# Shaping a minibinder against a CHRD domain

A leucine on a loop of the target, a CHRD domain-containing protein from Aquimarina, lay against the first helix of a 64-residue minibinder. Around it ran a site made mostly of loops, mixing hydrophobic side chains, exposed backbone and acidic residues. All structures and binding outcomes described here were computational estimates, and none was measured.

Target sequence: MKKSILVLLIVPFLLMNCSDDDDAIVEVSTTYTLNAVGDSGVSGTAKFVKINSTTTRIDVQLTGTPADGDHPMHIHKNDAATGGGIAITLTNVNGGTGTSTTTVTKLDDEGDVAGADINYEGLITYDGYINVHLSPTELATIVAQGNIGINVQ

Starting binder sequence: QPPTEEEVERIIEKNRNELIEFIGYSPNFKTMEAFVAYYKERFGPKWEEAARRIYERIEELAAQ

This is the structural model for those sequences.
């Protein structure tokens, strides 16, 4: 039987324990606030996490979402007071969990025009805001909203 | 039951600007087939005709 496997597991563990103490891996991220709109009671955060030089993960965590909710969510151009078109479609927020996770490497296409690449540094300086919509048939009803990028002081 | 004409018109009227931004651009709404599938998955097969009508109407409005 594989007693050698136990020894090999110890050896890999020791090799991982030899990681240089100077190799502190620090997550690079920026967190934005999503504020309740009107009396929705829906609020939380959008965390932009740098995964690598091309790829950002956007983790949204909301409270107050209806348990059966299905909430379309987008990054829009301009600040929230000005408003603007969709820049990036995010994964709908699941009302039961209050969560959404999206991997981003580019802007949405605009008709026949391919969306430009955008990385973490581009996103945290983007002229945009996030809308969380009530449902796929109630898109004009915003339940949570927050400025991002250059629109946050 | 399928949504009534009144319900369809309410969806179009209330969400006109958002639907114009989504349809033809957003990944799930890039074609009529994608849009109809999105609504059927979320609201059931009875929504197929209503989703087609919404998509067609919004395309007309976007072309103005």

That leucine was target L139, and binder residues N15, E18, L19 and F22 gathered around it. The binder loop after helix 1 reached target T89 and the stretch from D109 to G111, while aromatic residues from helices 2 and 3 covered target P136 and T137. Each candidate was made from the best design so far, called the template, and compared with it.

## The aromatic cover on helix 2

Predicted binding by the F43Y variant trailed far behind that of the template. Binder F43 had rested against target P136 and T137, but with tyrosine the binder could not be placed reliably. Tyrosine adds only a hydroxyl, so the site may have lacked either room or a hydrogen-bond partner for that group.

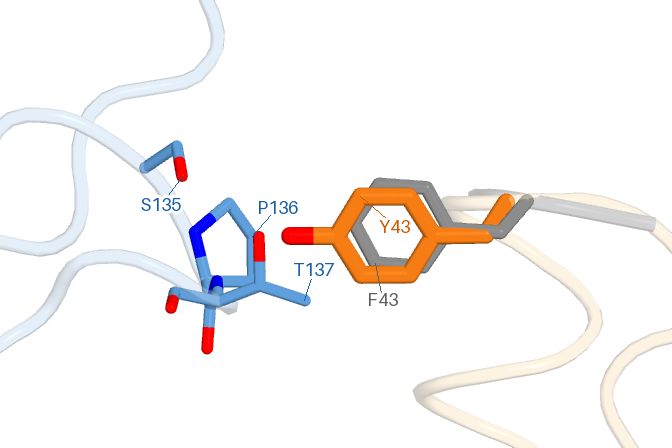
F43Y laid onto the template's pose, with the old side chain in gray, the new one in orange and target S135, P136 and T137 in blue. Dashes in these pictures mark polar contacts in a single prediction; some don't hold up in repeat predictions, and the text doesn't count them.

With F43Y+E59Q, the modelled interaction was severely undermined. Binder E59, on helix 3, had made no lasting contact with the target. Replacing its charge with a neutral amide did not rescue the tyrosine variant, whose position on the target remained uncertain.

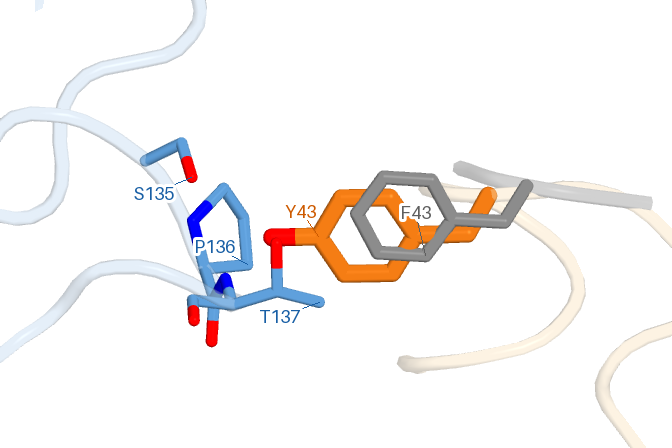
F43Y from the double mutant, laid onto the template's pose beside target S135, P136 and T137.

## The hydrophobic face of helix 1

A quick pass on L19R+F22D predicted much weaker binding. Both binder residues had touched target L139, with F22 also reaching H74 and I86, and no dependable complex emerged without them. Burying charges against a largely nonpolar patch means stripping away their water, a likely cost here, although the two mutations were not tested separately.

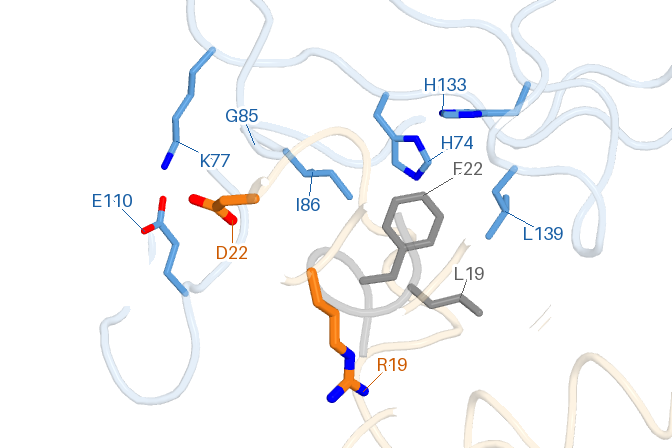
L19R+F22D laid onto the template's pose, with target residues including H74, I86, H133 and L139.

## Positions away from the contact surface

Computed binding by the E59K variant fell far short of the template's. The mutation reversed a charge on helix 3 and left the binding arrangement unresolved. Since binder E59 had no regular partner on the target, the contacts did not explain the loss.

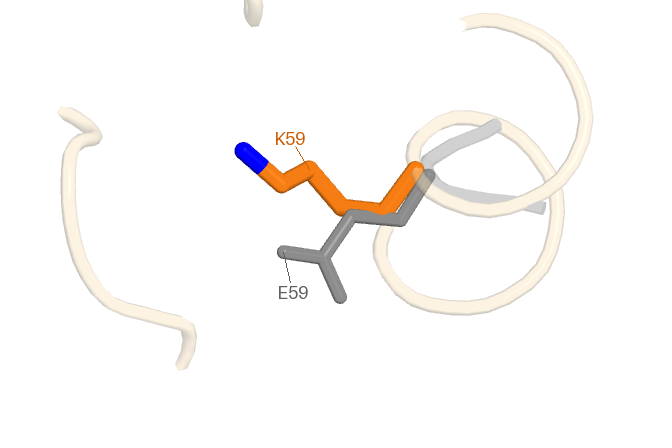
E59K laid onto the template's pose, with no target residue near enough to draw.

Due to M32E+E59K, the predicted interaction was reinforced, and this candidate became the template. Neither binder position 32, on helix 2, nor position 59 engaged the target steadily before or after, and binder Y25 lost its contact with target G111, so the interface offered no explanation.

Adding M32E had reversed the result of E59K alone, perhaps through charge balance within the binder. M32E was never tried by itself, however, and the mutations were carried forward as a pair.

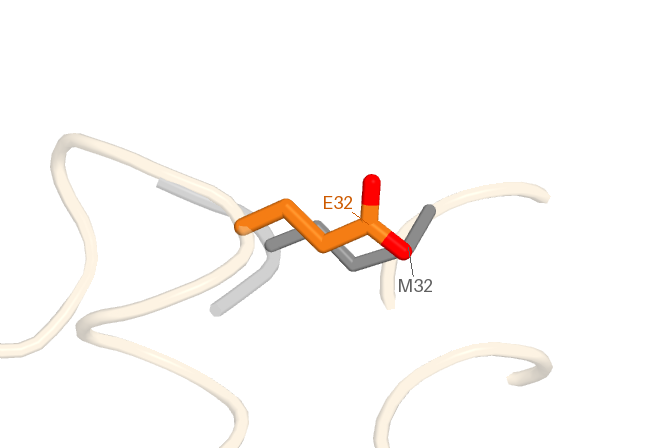
M32E from the double mutant, with no target residue within drawing range.

## Along helix 1

A first look at I11A+F22Q suggested a large drop in predicted binding. In the template, binder I11 lay against target T137, and F22 nestled among target H74, I86, H133 and L139. The candidate gave up hydrophobic surface at both spots, which may be why it found no convincing placement.

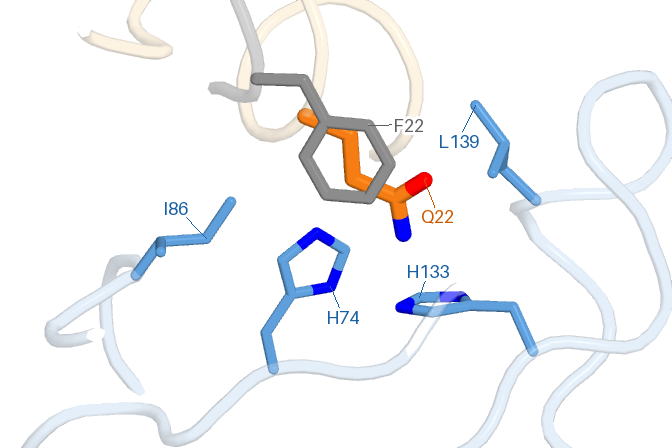
F22Q from the double mutant, laid onto the template's pose among target H74, I86, H133 and L139.

Modelled binding by the F22Q variant trailed that of the template. Glutamine stayed against target H74 and L139 and even hydrogen-bonded to H74, but it no longer reached I86 or H133. Binder E21 also lost its contacts with target G85 and I86. The new hydrogen bond apparently could not replace the ring's broad coverage. The milder loss here also implied that I11A had added to the damage in the double mutant.

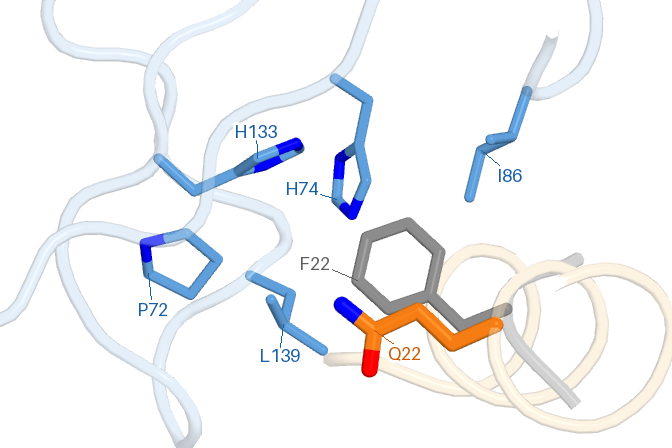
F22Q beside target P72, H74, I86, H133 and L139.

Due to E18W, the computed interaction was badly undermined. Binder E18 had lain along target L139 and A140, a reminder that a charged side chain can also supply packing through its carbon stem. Tryptophan offered more hydrophobic surface but gave no trustworthy complex, possibly because its rigid rings were too bulky for the space.

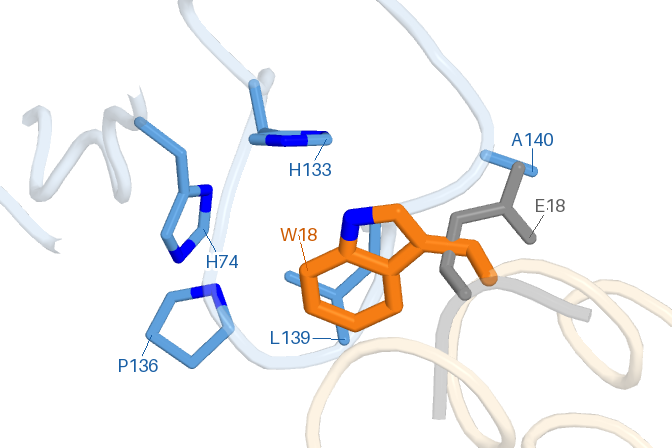
E18W laid onto the template's pose near target H74, H133, P136, L139 and A140.

## The loop after helix 1

In a quick computational pass, P27A seemed to hurt binding greatly. Binder P27 had leaned on target T89 and D108, whereas the alanine variant could not be positioned with any certainty. Proline both provides a nonpolar ring and restricts the backbone, so alanine may have reduced the contact and loosened the loop at once.

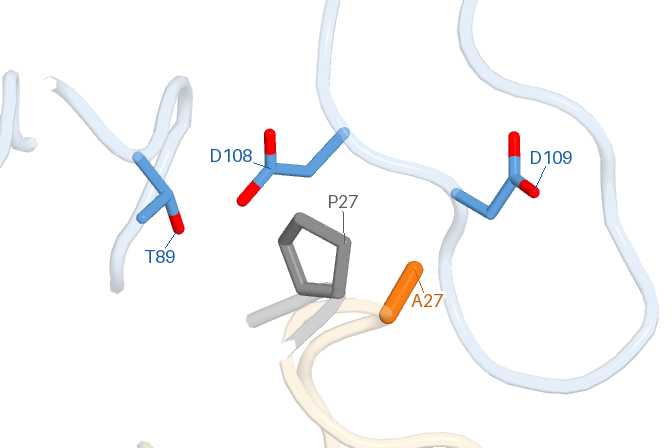
P27A beside target T89, D108 and D109.

Predicted binding by the G24S variant fell below that of the template. Binder G24 had formed a backbone-to-backbone hydrogen bond with target G111, while serine only grazed E110 and G111. Glycine adopts backbone angles that other residues disfavor, and that freedom may have allowed the bond to form.

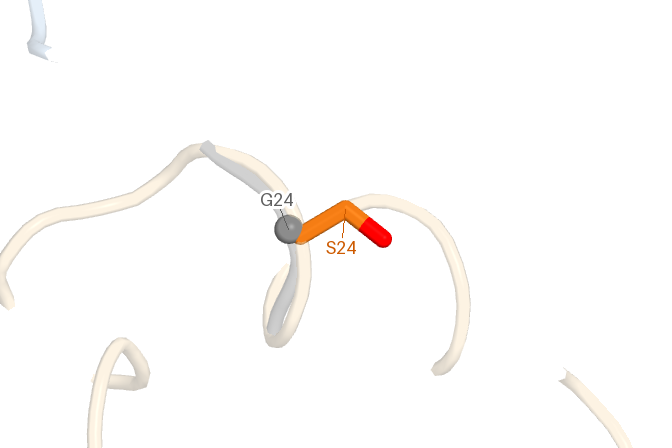
G24S, with no target residue close enough to be shown.

## The rim of helix 1

Due to K14H, the modelled interaction was strengthened, and the candidate became the template, with M32E+E59K retained. Binder K14 had formed a salt bridge with target E138. Histidine hydrogen-bonded to the same glutamate and also settled against E138 and A140. A compact polar ring plausibly suited this spot better than a flexible lysine, since exposed salt bridges often contribute little.

Contacts changed farther away too. Binder S26 gained hydrogen bonds to target T89 and the backbone of D109, while binder E21 let go of target I86. Some of the predicted benefit may therefore have come from the seating of the loop.

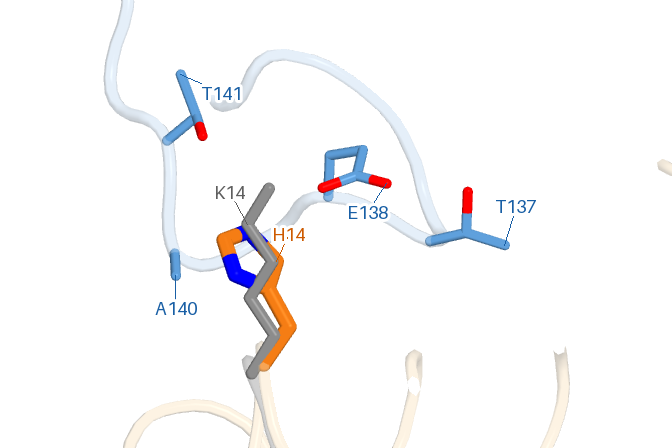
K14H beside target T137, E138, A140 and T141.

## The loop facing the acidic stretch

A quick pass on N28E+A62K pointed to far poorer predicted binding. Binder N28 had only brushed target T89, and A62, on helix 3, had no consistent target contact. Those sparse contacts did not explain why the candidate lacked a well-defined binding position.

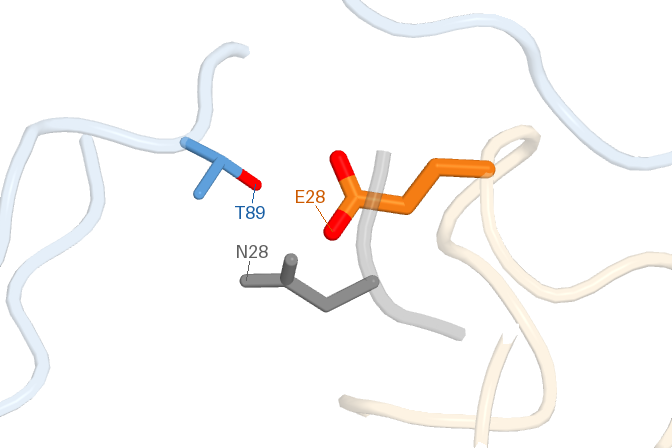
N28E from the double mutant, laid onto the template's pose near target T89.

Computed binding by the S26A variant lagged far behind the template's. Binder S26 had hydrogen-bonded through its backbone to target T89, and through both backbone and hydroxyl to the backbone of target D109. Alanine merely skimmed target I86, T89 and D108, and a new contact between binder Y39 and target T137 did not compensate. The hydroxyl probably held the loop where its backbone could bond as well.

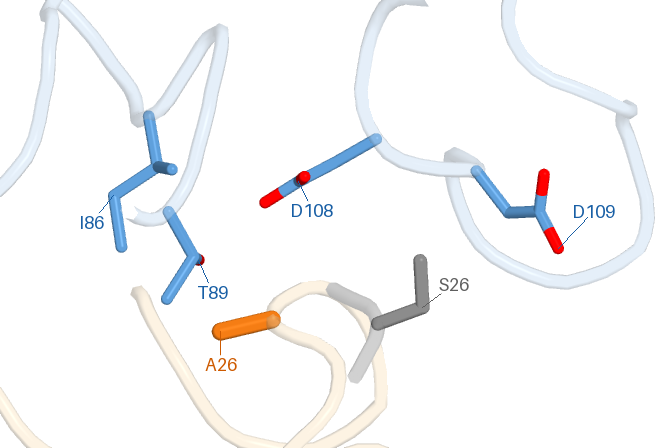
S26A beside target I86, T89, D108 and D109.

With N28E alone, the predicted interaction was again severely undermined. No reliable complex emerged, so A62K was not needed for a loss of this size. Binder N28 had scarcely met target T89, but target D108 and D109 lay nearby, and repulsion between those aspartates and the new glutamate was a plausible cause.

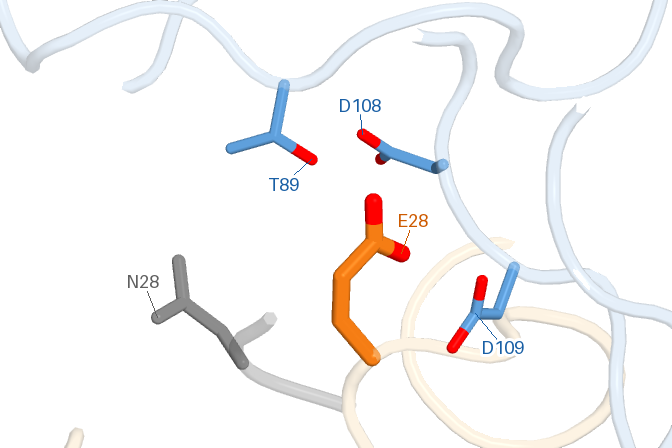
N28E laid onto the template's pose near target T89, D108 and D109.

On a first computed look, Y25Q+S26I seemed to hurt binding badly. Binder Y25 had rested on target I86 and E110, next to the hydrogen bonds from S26 to target T89 and D109. The candidate lost an aromatic ring, exchanged a small polar residue for a branched hydrophobic one, and had no clear placement. Either change could have been responsible.

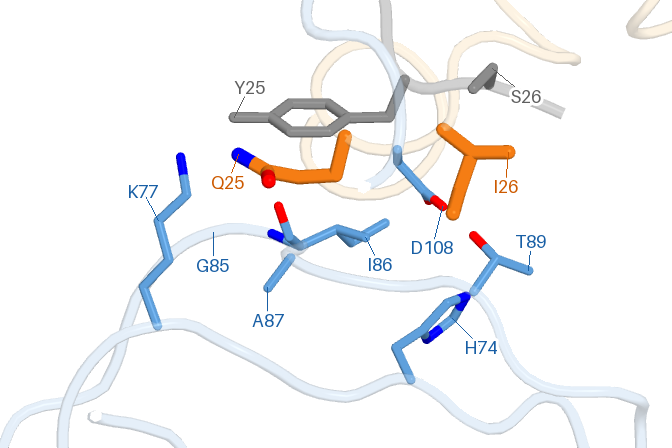
Y25Q+S26I laid onto the template's pose, with target residues including G85, I86, T89 and D108.

Binding by the S26N+K46G variant was predicted to trail the template's by a wide margin. Its position on the target was unresolved. Asparagine can form hydrogen bonds, but it may have been too long to fit against target D109 as serine had. Binder K46 had no steady partner on the target, yet glycine could have destabilized helix 3, so the loss could not be assigned to either mutation.

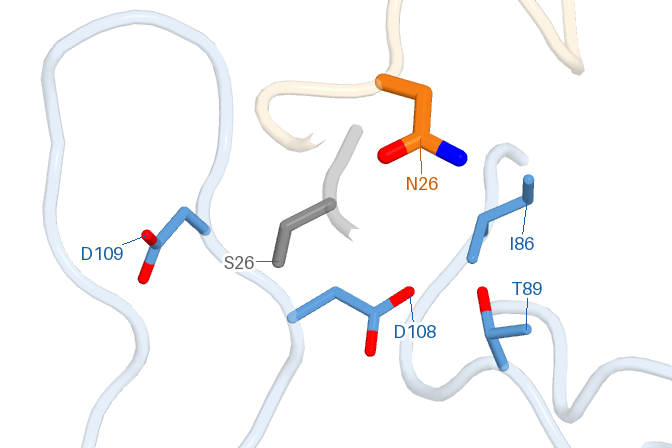
S26N from the double mutant, laid onto the template's pose beside target I86, T89, D108 and D109.

Due to Y25K, the modelled interaction was greatly weakened. Tyrosine had covered target I86 and E110, whereas lysine made no lasting contact, even though its charge complemented E110. The binder shifted, its E21 lost hold of target G85, and its G24 lost the backbone bond to target G111. The ring's flat surface appeared to matter more here than an opposite charge.

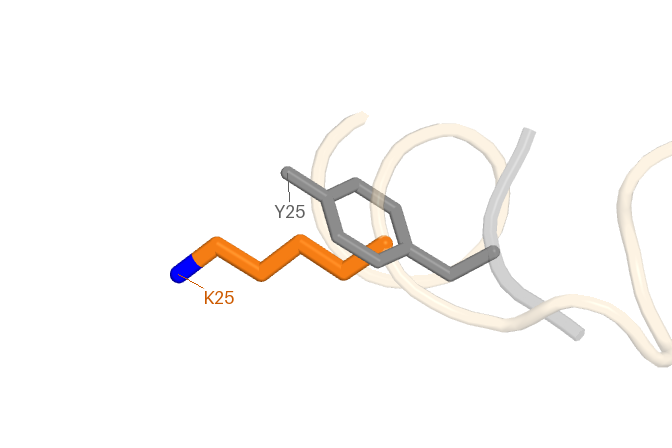
Y25K with the old binder laid onto the new pose, and no target residue near enough to draw.

## Helix 1 beside target T137 and E138

A quick pass on I11F+H14F predicted a steep decline in binding. Binder F11 still met target T137, and F14 still lay against E138 and A140, but the hydrogen bond to E138 was gone. Binder E21 traded its bond to the backbone of target G85 for one to I86, and binder P27 gained contact with target D108. Meanwhile, binder Y25 left target I86 and binder S26 lost its bond to target T89. Preserving local packing was evidently not enough, though neither mutation was isolated.

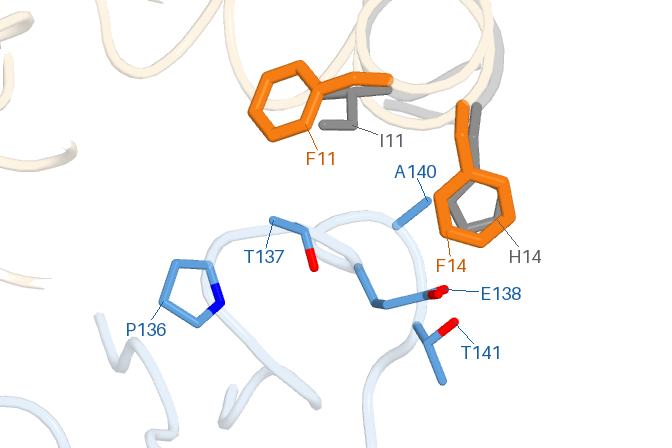
I11F+H14F beside target P136, T137, E138, A140 and T141.

Predicted binding by the H14T variant trailed that of the template. Threonine hardly reached target E138 and A140, losing both the packing and the hydrogen bond of histidine. Binder E21 and S26 lost hydrogen bonds to target G85 and T89, respectively, while binder Y25 exchanged target I86 for G111 and binder P27 picked up target D108. Threonine was polar but probably too short for this position.

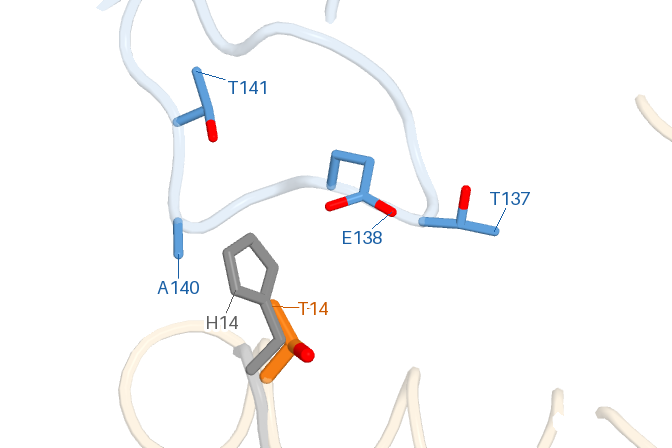
H14T beside target T137, E138, A140 and T141.

## The whole interface

The best design overall carried K14H+M32E+E59K. Its predicted binding was far better than that of the starting design, and its interface was modelled with confidence.

Final binder sequence: QPPTEEEVERIIEHNRNELIEFIGYSPNFKTEEAFVAYYKERFGPKWEEAARRIYERIKELAAQ

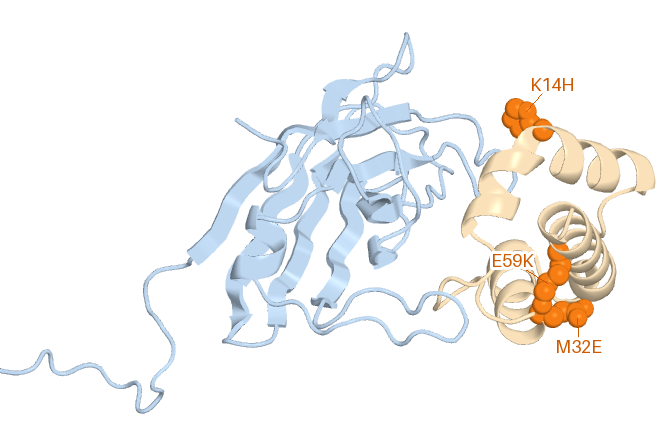
The final complex, with the target in pale blue, the binder in pale orange and the side chains changed by K14H+M32E+E59K as orange spheres.

The predictions favored a binder that covered the target's nonpolar patches and hydrogen-bonded to its loop backbones. On helix 1, that meant aromatic F22 against target H74, I86 and L139, and the polar ring of H14 against E138 and A140. Binder E18 was preferred to a bulky tryptophan, and aliphatic I11 and L19 were supported too, though only by double mutants. In the binder loop, the favored set was flexible G24, aromatic Y25, small hydroxyl-bearing S26 and rigid P27. Over target P136 and T137, binder F43 was preferred to tyrosine.

Binder N15, Y38 and Y39 supplied further hydrogen bonds, R10 and R42 formed salt bridges with target E138 and D70, and W47 touched target T137, but none of these was varied. Away from the interface, the predictions favored binder E32 and K59 together and disfavored K59 alone. They also argued against polar or charged replacements on the hydrophobic face of helix 1, an acid at binder position 28 near the target's aspartates, and trading a well-seated ring for the prospect of a hydrogen bond or salt bridge.